# Designing a nanobody against GrlR

A tryptophan sits on a β-strand of Bradyrhizobium GrlR, the type III secretion negative regulator targeted here. All structures and rankings below are computed, and no affinity has been measured.

Target: MVFREAASMLVNGKYAAWFRTPLGEGTGTIILRDGNVSGTDTVMAYSGSYRQDGDDFSAEIAVTRHSAGQLSVFGIDDVDIALTGKSTGLTASCRGRSKQPPGMAFDATIIRMAD

Starting nanobody: QVQLQESGGGLVQAGGSLRLSCAASGSTTSNYLMGWYRQAPGKEREFVAGIRKEPLTFYADSVKGRFTISRDNDTVYLQMNSLKPEDTAVYYCAAWPGFSASILYGNAYWGQGTQVTVSS

Predicted starting complex, target first:
């Protein structure tokens, strides 16, 4: 059973996220539902929206600190990210930048989990 | 192009353990996310565990504390302990090239699957 998954829209649900910036890599959990994004990692909370056109999507995500501790991969406590990506229904990959100077690059891959 | 081959499945009694392996060939997968999905008859395919590199791992809630994913270069392992009948499924290895600049828009690679059957 070796075949590529068809390109498709992101399904509502819970996703495991792996993400990367020049400062490091991390993991988090996000929930996608009807154009809304919410999520967390160990120190940061994520909220925002996404739009899709076929297998292309774009999103705007606000990221804010929820816990004291180590620096996030963004290096600042409040950041806004604009990103674009491609989806297959079960997974998606995306790239973007923070809007705050100096404009930190951001990459992520998300993988749908049960429920 | 990447090819994935699972091994290590089989029949085991509840409470037992199995270790699955997934070997990647064709291209290096050192920068890929790799992991496991499973599908029981009549159910949706569900995520089990994933690894970028240590300690960047993730587990489905249903397997946390019982399953451990690990990686040695292009081979990924899933140690499954305290197995339950509800863990019975075909387990598929997957590789996601999402951090590669040349494959931002690429699909995941999938193995053919290995059957795990846990008897009560």
């Amino acid at each position: 059973m070796v075949f590529r998954e068809a390109a498709s829209m992101l399904v509502n649900g819970k996703y495991a996220a792996w993400f990367r910036t020049p400062l490091g890599e991390g993991t988090g959990t996000i929930i996608l539902r009807d154009g809304n994004v919410s999520g967390t990692d160990t120190v940061m909370a994520y909220s925002g929206s996404y739009r899709q056109d076929g297998d292309d999507f774009s999103a705007e995500i606000a990221v804010t600190r929820h816990s004291a501790g180590q620096l996030s991969v963004f290096g600042i406590d409040d950041v806004d990210i604009a990103l674009t990506g491609k989806s297959t229904g079960l997974t998606a990959s995306c790239r973007g930048r923070s809007k705050q100077p100096p404009g930190m690059a951001f990459d992520a891959t998300i993988i749908r989990m049960a429920d | 192009q990447v090819q994935l081959q699972e091994s290590g499945g089989g029949l085991v009694q509840a409470g037992g353990s199995l270790r699955l392996s997934c070997a990647a060939s064709g291209s290096t997968t050192s920068n890929y996310l790799m992991g496991w999905y499973r599908q029981a008859p009549g159910k949706e395919r569900e995520f089990v565990a994933g690894i970028r590199k240590e300690p960047l791992t993730f587990y489905a809630d249903s397997v946390k504390g019982r399953f451990t994913i690990s990686r040695d270069n292009d081979t990924v392992y899933l140690q499954m302990n305290s197995l339950k009948p509800e863990d019975t499924a075909v387990y598929y290895c997957a590789a996601w090239p999402g951090f590669s600049a040349s494959i931002l828009y690429g699909n995941a690679y999938w193995g053919q699957g290995t059957q795990v059957t846990v008897s009560s």

Numbering runs sequentially along each chain, and all mutations are in the nanobody. Initially, its Leu33, Phe58 and Phe99 surround that tryptophan, target Trp18. Each trial modifies the working design, the best so far, which changes only when a variant ranks better.

## Trial 1: G50A/L56E/Y105I/N107T

What happens when CDR2 and CDR3 change together?

Prediction: The variant ranks far worse, with no reliable binding mode. Leu56 lay against target Glu25, so glutamate may be repelled there, although any of these mutations could contribute.

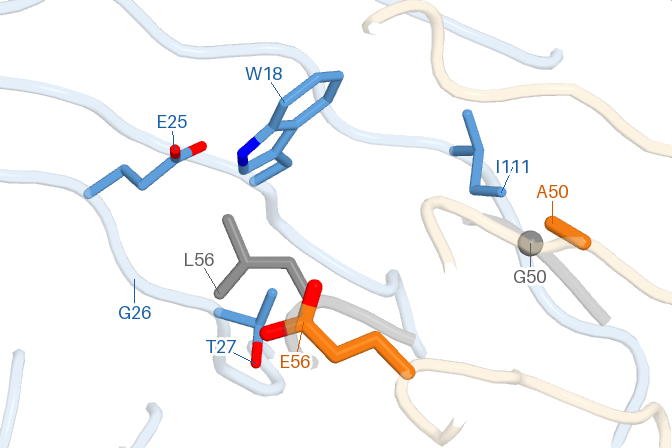
L56E and G50A near target Trp18 and Glu25, with old side chains gray, new ones orange and target residues blue. These views use one predicted model apiece and draw its polar contacts as dashes; some don't hold up in repeat predictions, and the text doesn't count them.

## Trial 2: G50E/I51N/F58P/A101T

How does a set including a CDR2 proline fare?

Prediction: Predicted affinity decreases sharply, and docking becomes uncertain. Phe58 covered target Ala16, Trp18, Gly28 and Met113. Proline could distort its strand, but is only one suspect.

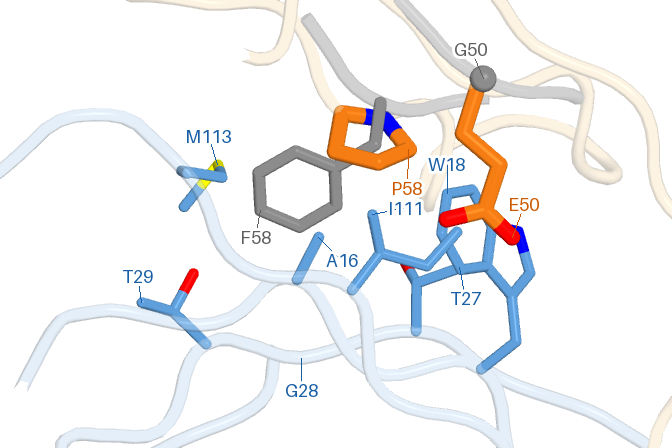
F58P and G50E overlaid on the earlier pose, near target Ala16, Trp18 and Met113.

## Trial 3: F99D/A101W

Can CDR3's aromatic ring move two positions along?

Prediction: The change is computed to be unfavorable. Phe99 touched target Trp18, Phe19, Arg20, Asp107 and Ala108, whereas aspartate only grazes Arg20. Nanobody Arg52 also loses its salt bridge to target Glu25. Trp101 settles against target Arg95, apparently too little compensation.

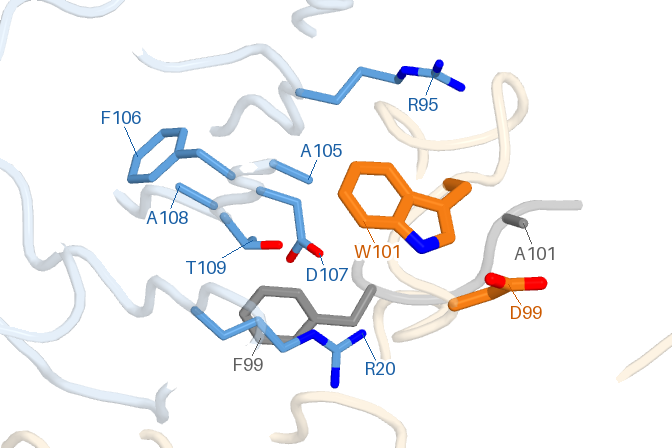
F99D and A101W near target Arg20, Arg95 and Asp107.

## Trial 4: G50Y/G98N/F99T/A101E

What if two glycines gain side chains while CDR3 becomes more polar?

Prediction: The predicted effect is strongly negative, leaving no dependable pose. Threonine cannot match Phe99's broad surface, and tyrosine may crowd target Trp18, but neither is tested alone.

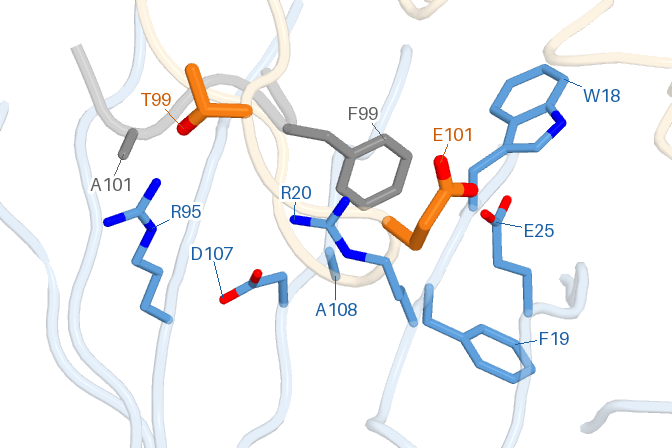
F99T and A101E overlaid on the earlier pose, near target Trp18, Arg20 and Arg95.

## Trial 5: L33F/A101E

How does a CDR1 ring combine with a CDR3 acid?

Prediction: This pair ranks much worse and cannot be placed reliably. Leu33 rested on target Trp18 and Thr109, while Ala101 skimmed target Arg95. The contacts do not reveal which mutation matters.

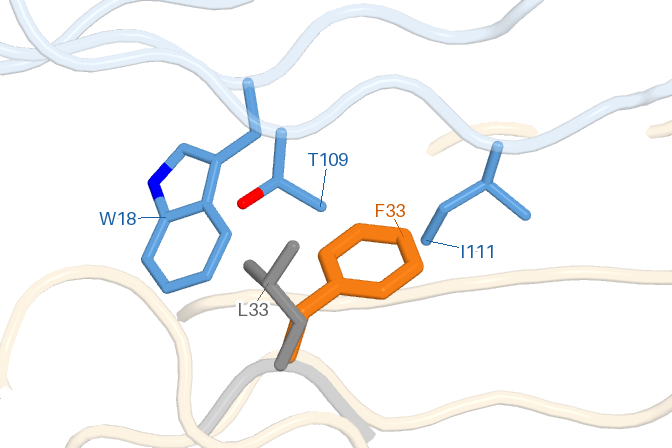
L33F near target Trp18, Thr109 and Ile111.

## Trial 6: G50L

What does leucine do in place of this CDR2 glycine?

Prediction: Predicted affinity decreases greatly, and the complex becomes uncertain. Gly50 lies just within reach of target Trp18, probably leaving no space for a side chain. That could also explain trials 1, 2 and 4.

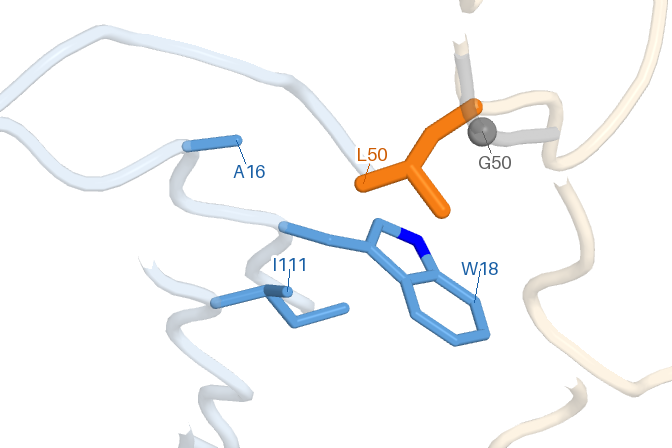
G50L near target Ala16, Trp18 and Ile111.

## Trial 7: R52N

Can a neutral amide replace this CDR2 arginine?

Prediction: The variant comes out far behind in the prediction, without a trustworthy pose. Arg52 formed a salt bridge with target Glu25, which asparagine cannot do. That attraction seems to outweigh repulsion from nearby target Arg20.

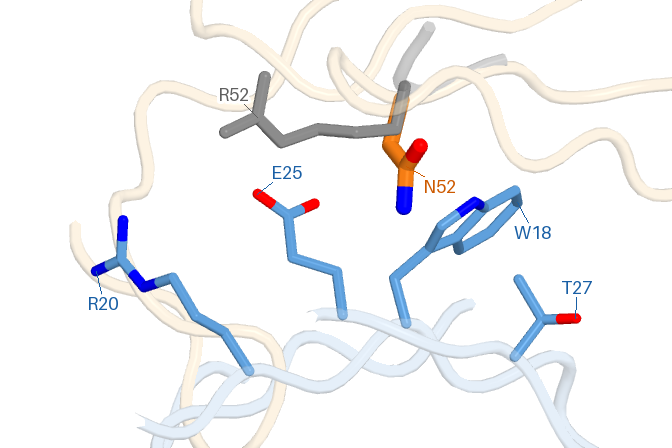
R52N overlaid on the earlier pose, near target Arg20 and Glu25.

## Trial 8: F58V

What follows from shrinking this CDR2 side chain?

Prediction: Predicted affinity increases, and F58V enters the working design. Valine keeps target Ala16 and Trp18, exchanging Gly28 and Met113 for Thr27. Nanobody Tyr37 and Trp110 now reach target Leu90, suggesting that the compact, strand-favoring residue lets the framework settle closer.

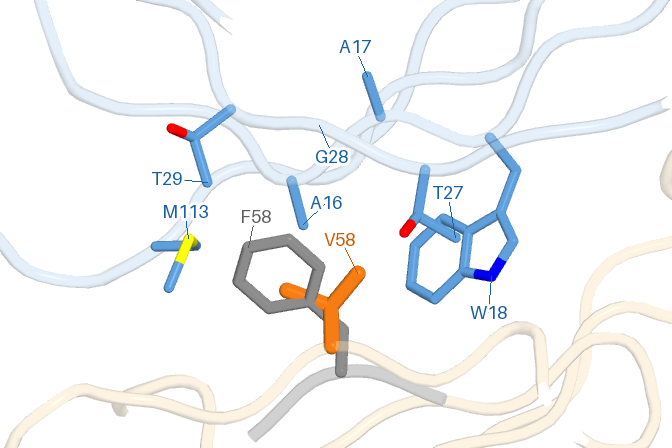
F58V near target Ala16, Trp18, Thr27 and Met113.

## Trial 9: L33R/L56Y

Can arginine and tyrosine replace leucines in CDR1 and CDR2?

Prediction: The result is computed to be highly unfavorable, with no credible placement. Arginine brings charge where Leu33 met target Trp18, Thr109 and Ile111. Tyrosine may be too bulky for Leu56's seat on target Glu25, Gly26 and Thr27. Either could be responsible.

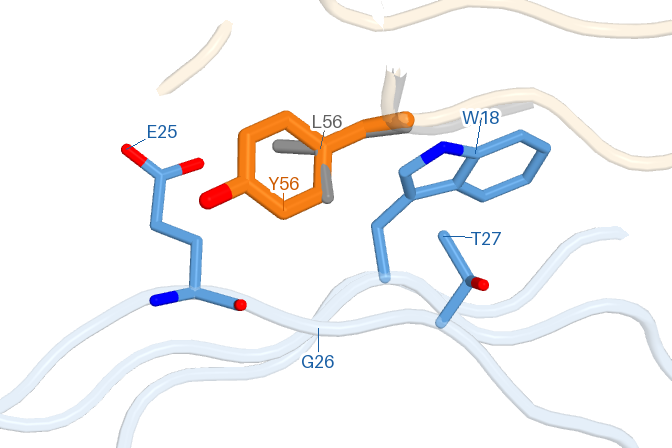
L56Y overlaid on the earlier pose, near target Trp18, Glu25 and Thr27.

## Trial 10: L33Y

How does tyrosine fare in CDR1?

Prediction: It ranks worse. Tyr33 retains target Trp18 and Thr109 but loses Ile111, although nanobody Trp96 gains contact with Trp18. The hydroxyl-bearing ring may fit this largely nonpolar patch less well than leucine.

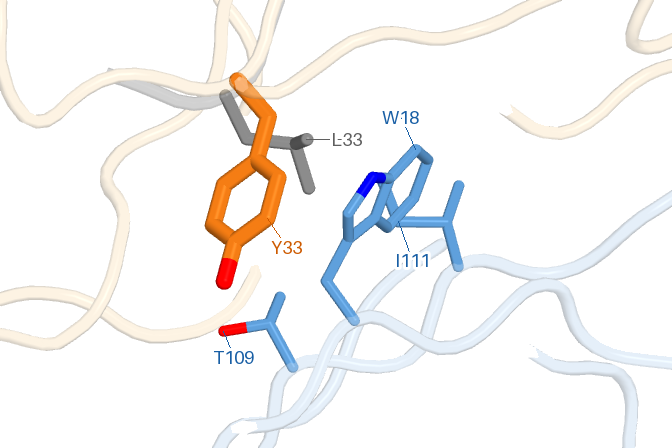
L33Y near target Trp18, Thr109 and Ile111.

## Trial 11: L33F/Y105E

What if phenylalanine at 33 accompanies a different CDR3 acid?

Prediction: The ranking is essentially unchanged, and neither mutation is kept. Phe33 holds target Trp18 and Ile111 but not Thr109, while Glu105 gives up tyrosine's contacts with target Lys86 and Thr88. This tolerance casts suspicion on A101E in trial 5, though the background differs.

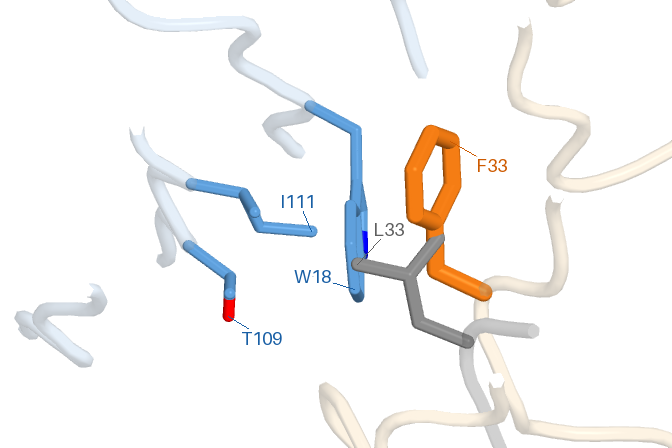
L33F beside target Trp18, Thr109 and Ile111.

## Trial 12: V58S/G98P

What comes of shrinking position 58 further while stiffening CDR3?

Prediction: The predicted effect is negative. Serine keeps target Trp18 but loses Ala16 and Thr27. Nanobody Phe99 separates from target Trp18, Phe19 and Ala108, perhaps because the adjacent proline reshapes its loop.

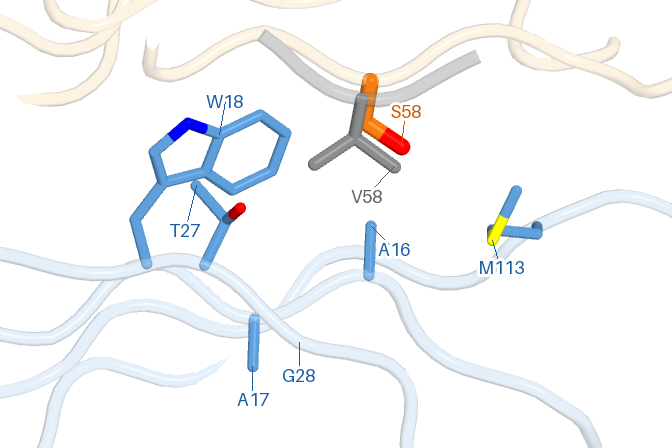
V58S near target Ala16, Trp18 and Thr27.

## Trial 13: E54V/G106P

How does a CDR2 valine pair with a proline later in CDR3?

Prediction: The pair comes out ahead in the prediction and joins the working design. Gly106 offered a backbone hydrogen bond to target Thr88. Proline instead nestles against Lys86, Ser87, Thr88 and Ala92, with a backbone bond to Thr91. Nanobody Ala101 and Ser102 gain backbone bonds to target Arg95. Position 54 makes no lasting contact before or after, so proline is the likelier contributor, though it is not isolated.

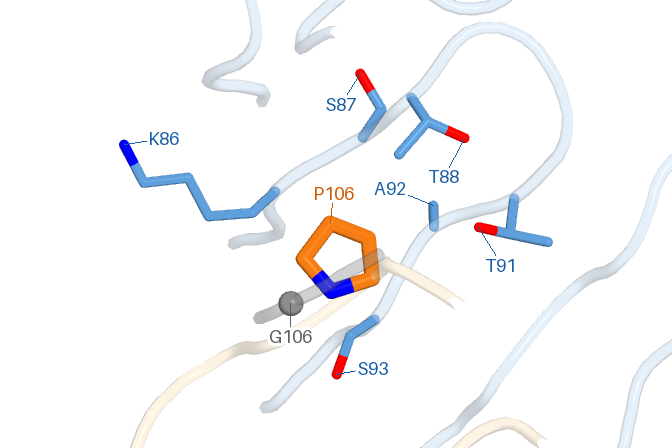
G106P near target Lys86, Thr88 and Ala92, with the old binder overlaid on the new pose.

## Trial 14: A108P

What does a second CDR3 proline do?

Prediction: The predicted effect is about neutral, so alanine stays. It had no stable contact, and proline merely brushes target Thr91. Nanobody Asn107 gains target Thr88 while Tyr37 loses target Ile111 and Arg112, changes that may offset each other.

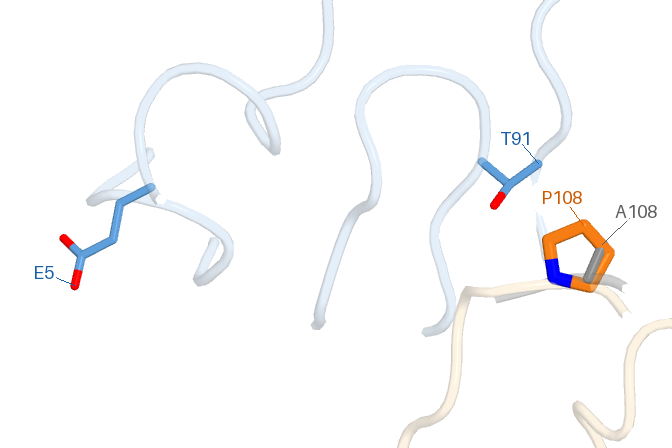
A108P near target Glu5 and Thr91.

## Trial 15: R52K/F99Y/S102D/P106D

How do two conservative swaps combine with two aspartates?

Prediction: Predicted affinity decreases, and the nanobody shifts. Lys52 preserves the salt bridge to target Glu25, and Asp102 forms one with target Arg95. However, Tyr99 and Asp106 lose nearly all their predecessors' packing, and framework Tyr37 and Phe47 leave target Ile111. The added charge pair apparently cannot make up the difference.

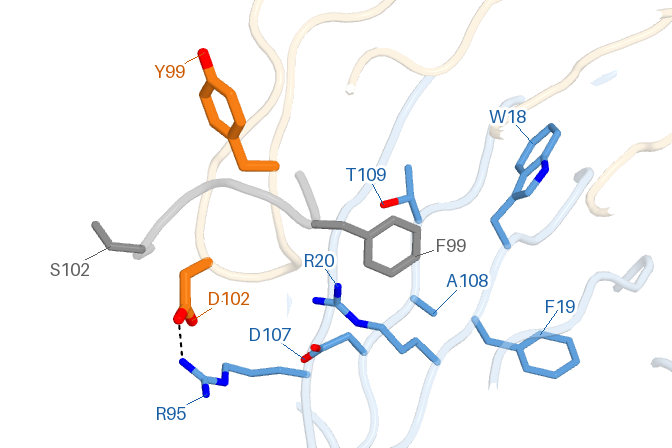
F99Y and S102D near target Trp18, Arg20 and Arg95.

## Trial 16: W96F/I103E

What do a smaller ring and an acid do in CDR3?

Prediction: Together they rank worse. Phe96 keeps tryptophan's contacts with target Thr91 and Ile111. Glu103 loses isoleucine's backbone hydrogen bond to target Arg95 without forming a salt bridge, and nanobody Tyr37 loses its bond to target Arg112. These losses may explain the decline.

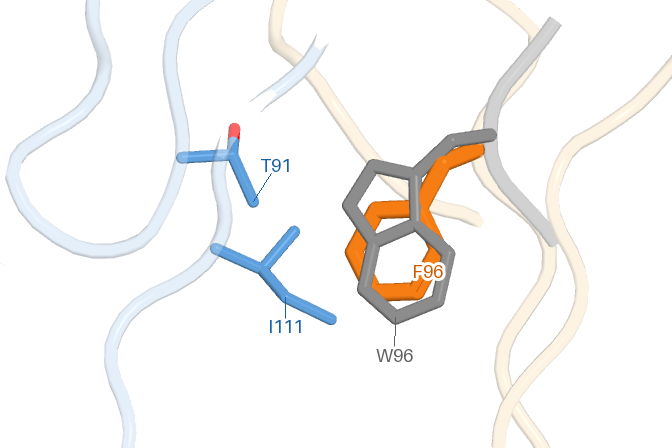
W96F near target Thr91 and Ile111.

## Trial 17: L33I/G50R/I103V/N107D

How do two aliphatic swaps combine with two new charges?

Prediction: The set is computed to be very unfavorable, with no convincing pose. Arginine at 50 probably crowds target Trp18, consistent with trial 6, so little can be learned about the other mutations.

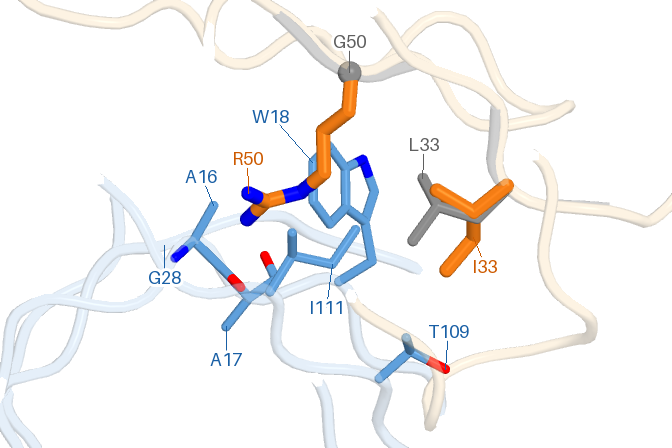
L33I and G50R overlaid on the earlier pose, near target Trp18, Thr109 and Ile111.

## Trial 18: L33I/W96F/I103E/A108Q

What happens when L33I and A108Q accompany trial 16's pair?

Prediction: The combination ranks better and becomes the working design. Ile33 keeps target Trp18 and Thr109 but releases Ile111, which Phe96 still covers. Glu103 again only grazes target Arg95, Gln108 lightly meets the target's Thr88–Leu90 turn, and nanobody Val58 gains target Met113. Comparison with trial 16 credits L33I, A108Q or both. With other contacts lost, including Pro106's bond to target Thr91, the structural reason is unclear.

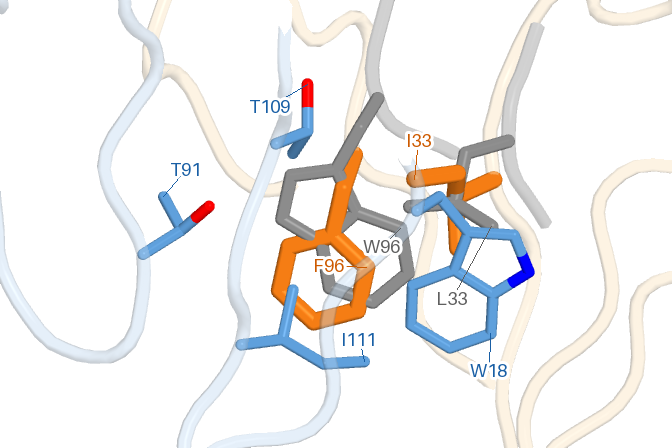
L33I and W96F near target Trp18, Thr91, Thr109 and Ile111.

## The resulting design

The overall best carries L33I/E54V/F58V/W96F/I103E/G106P/A108Q. It ranks far better than the start, and its interface is predicted with confidence.

Final nanobody: QVQLQESGGGLVQAGGSLRLSCAASGSTTSNYIMGWYRQAPGKEREFVAGIRKVPLTVYADSVKGRFTISRDNDTVYLQMNSLKPEDTAVYYCAAFPGFSASELYPNQYWGQGTQVTVSS

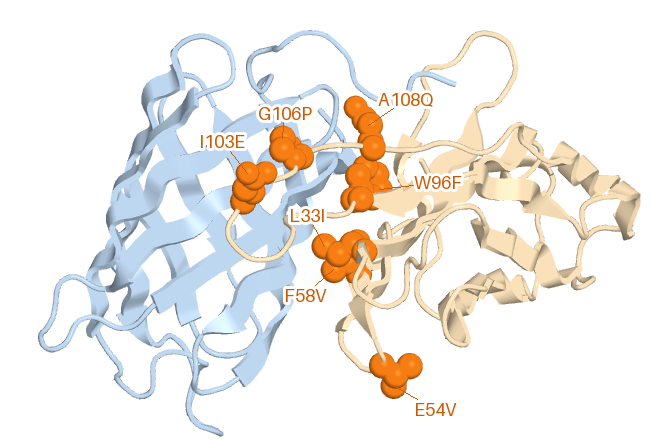
The final complex, with target pale blue, nanobody pale orange and mutated side chains as orange spheres.

## What the predictions favor

Around target Trp18, the predictions favor branched aliphatic residues at nanobody positions 33, 56 and 58, with glycine at 50. Target Glu25 calls for positive charge, supplied by Arg52 and Lys53, while framework Asp61 pairs with target Lys14. Aromatics at nanobody positions 47 and 96 cover target Ile111.

In CDR3, the preferred design has phenylalanine at 99 against target Arg20 and Asp107, a backbone hydrogen bond from 102 to target Arg95, and proline at 106 against target Lys86–Thr88 and Ala92.

The changes to avoid are a side chain at nanobody position 50, loss of charge at 52 and tyrosine at 33. Replacing Leu56 or Phe99 also looks risky, though that evidence comes only from combined mutations.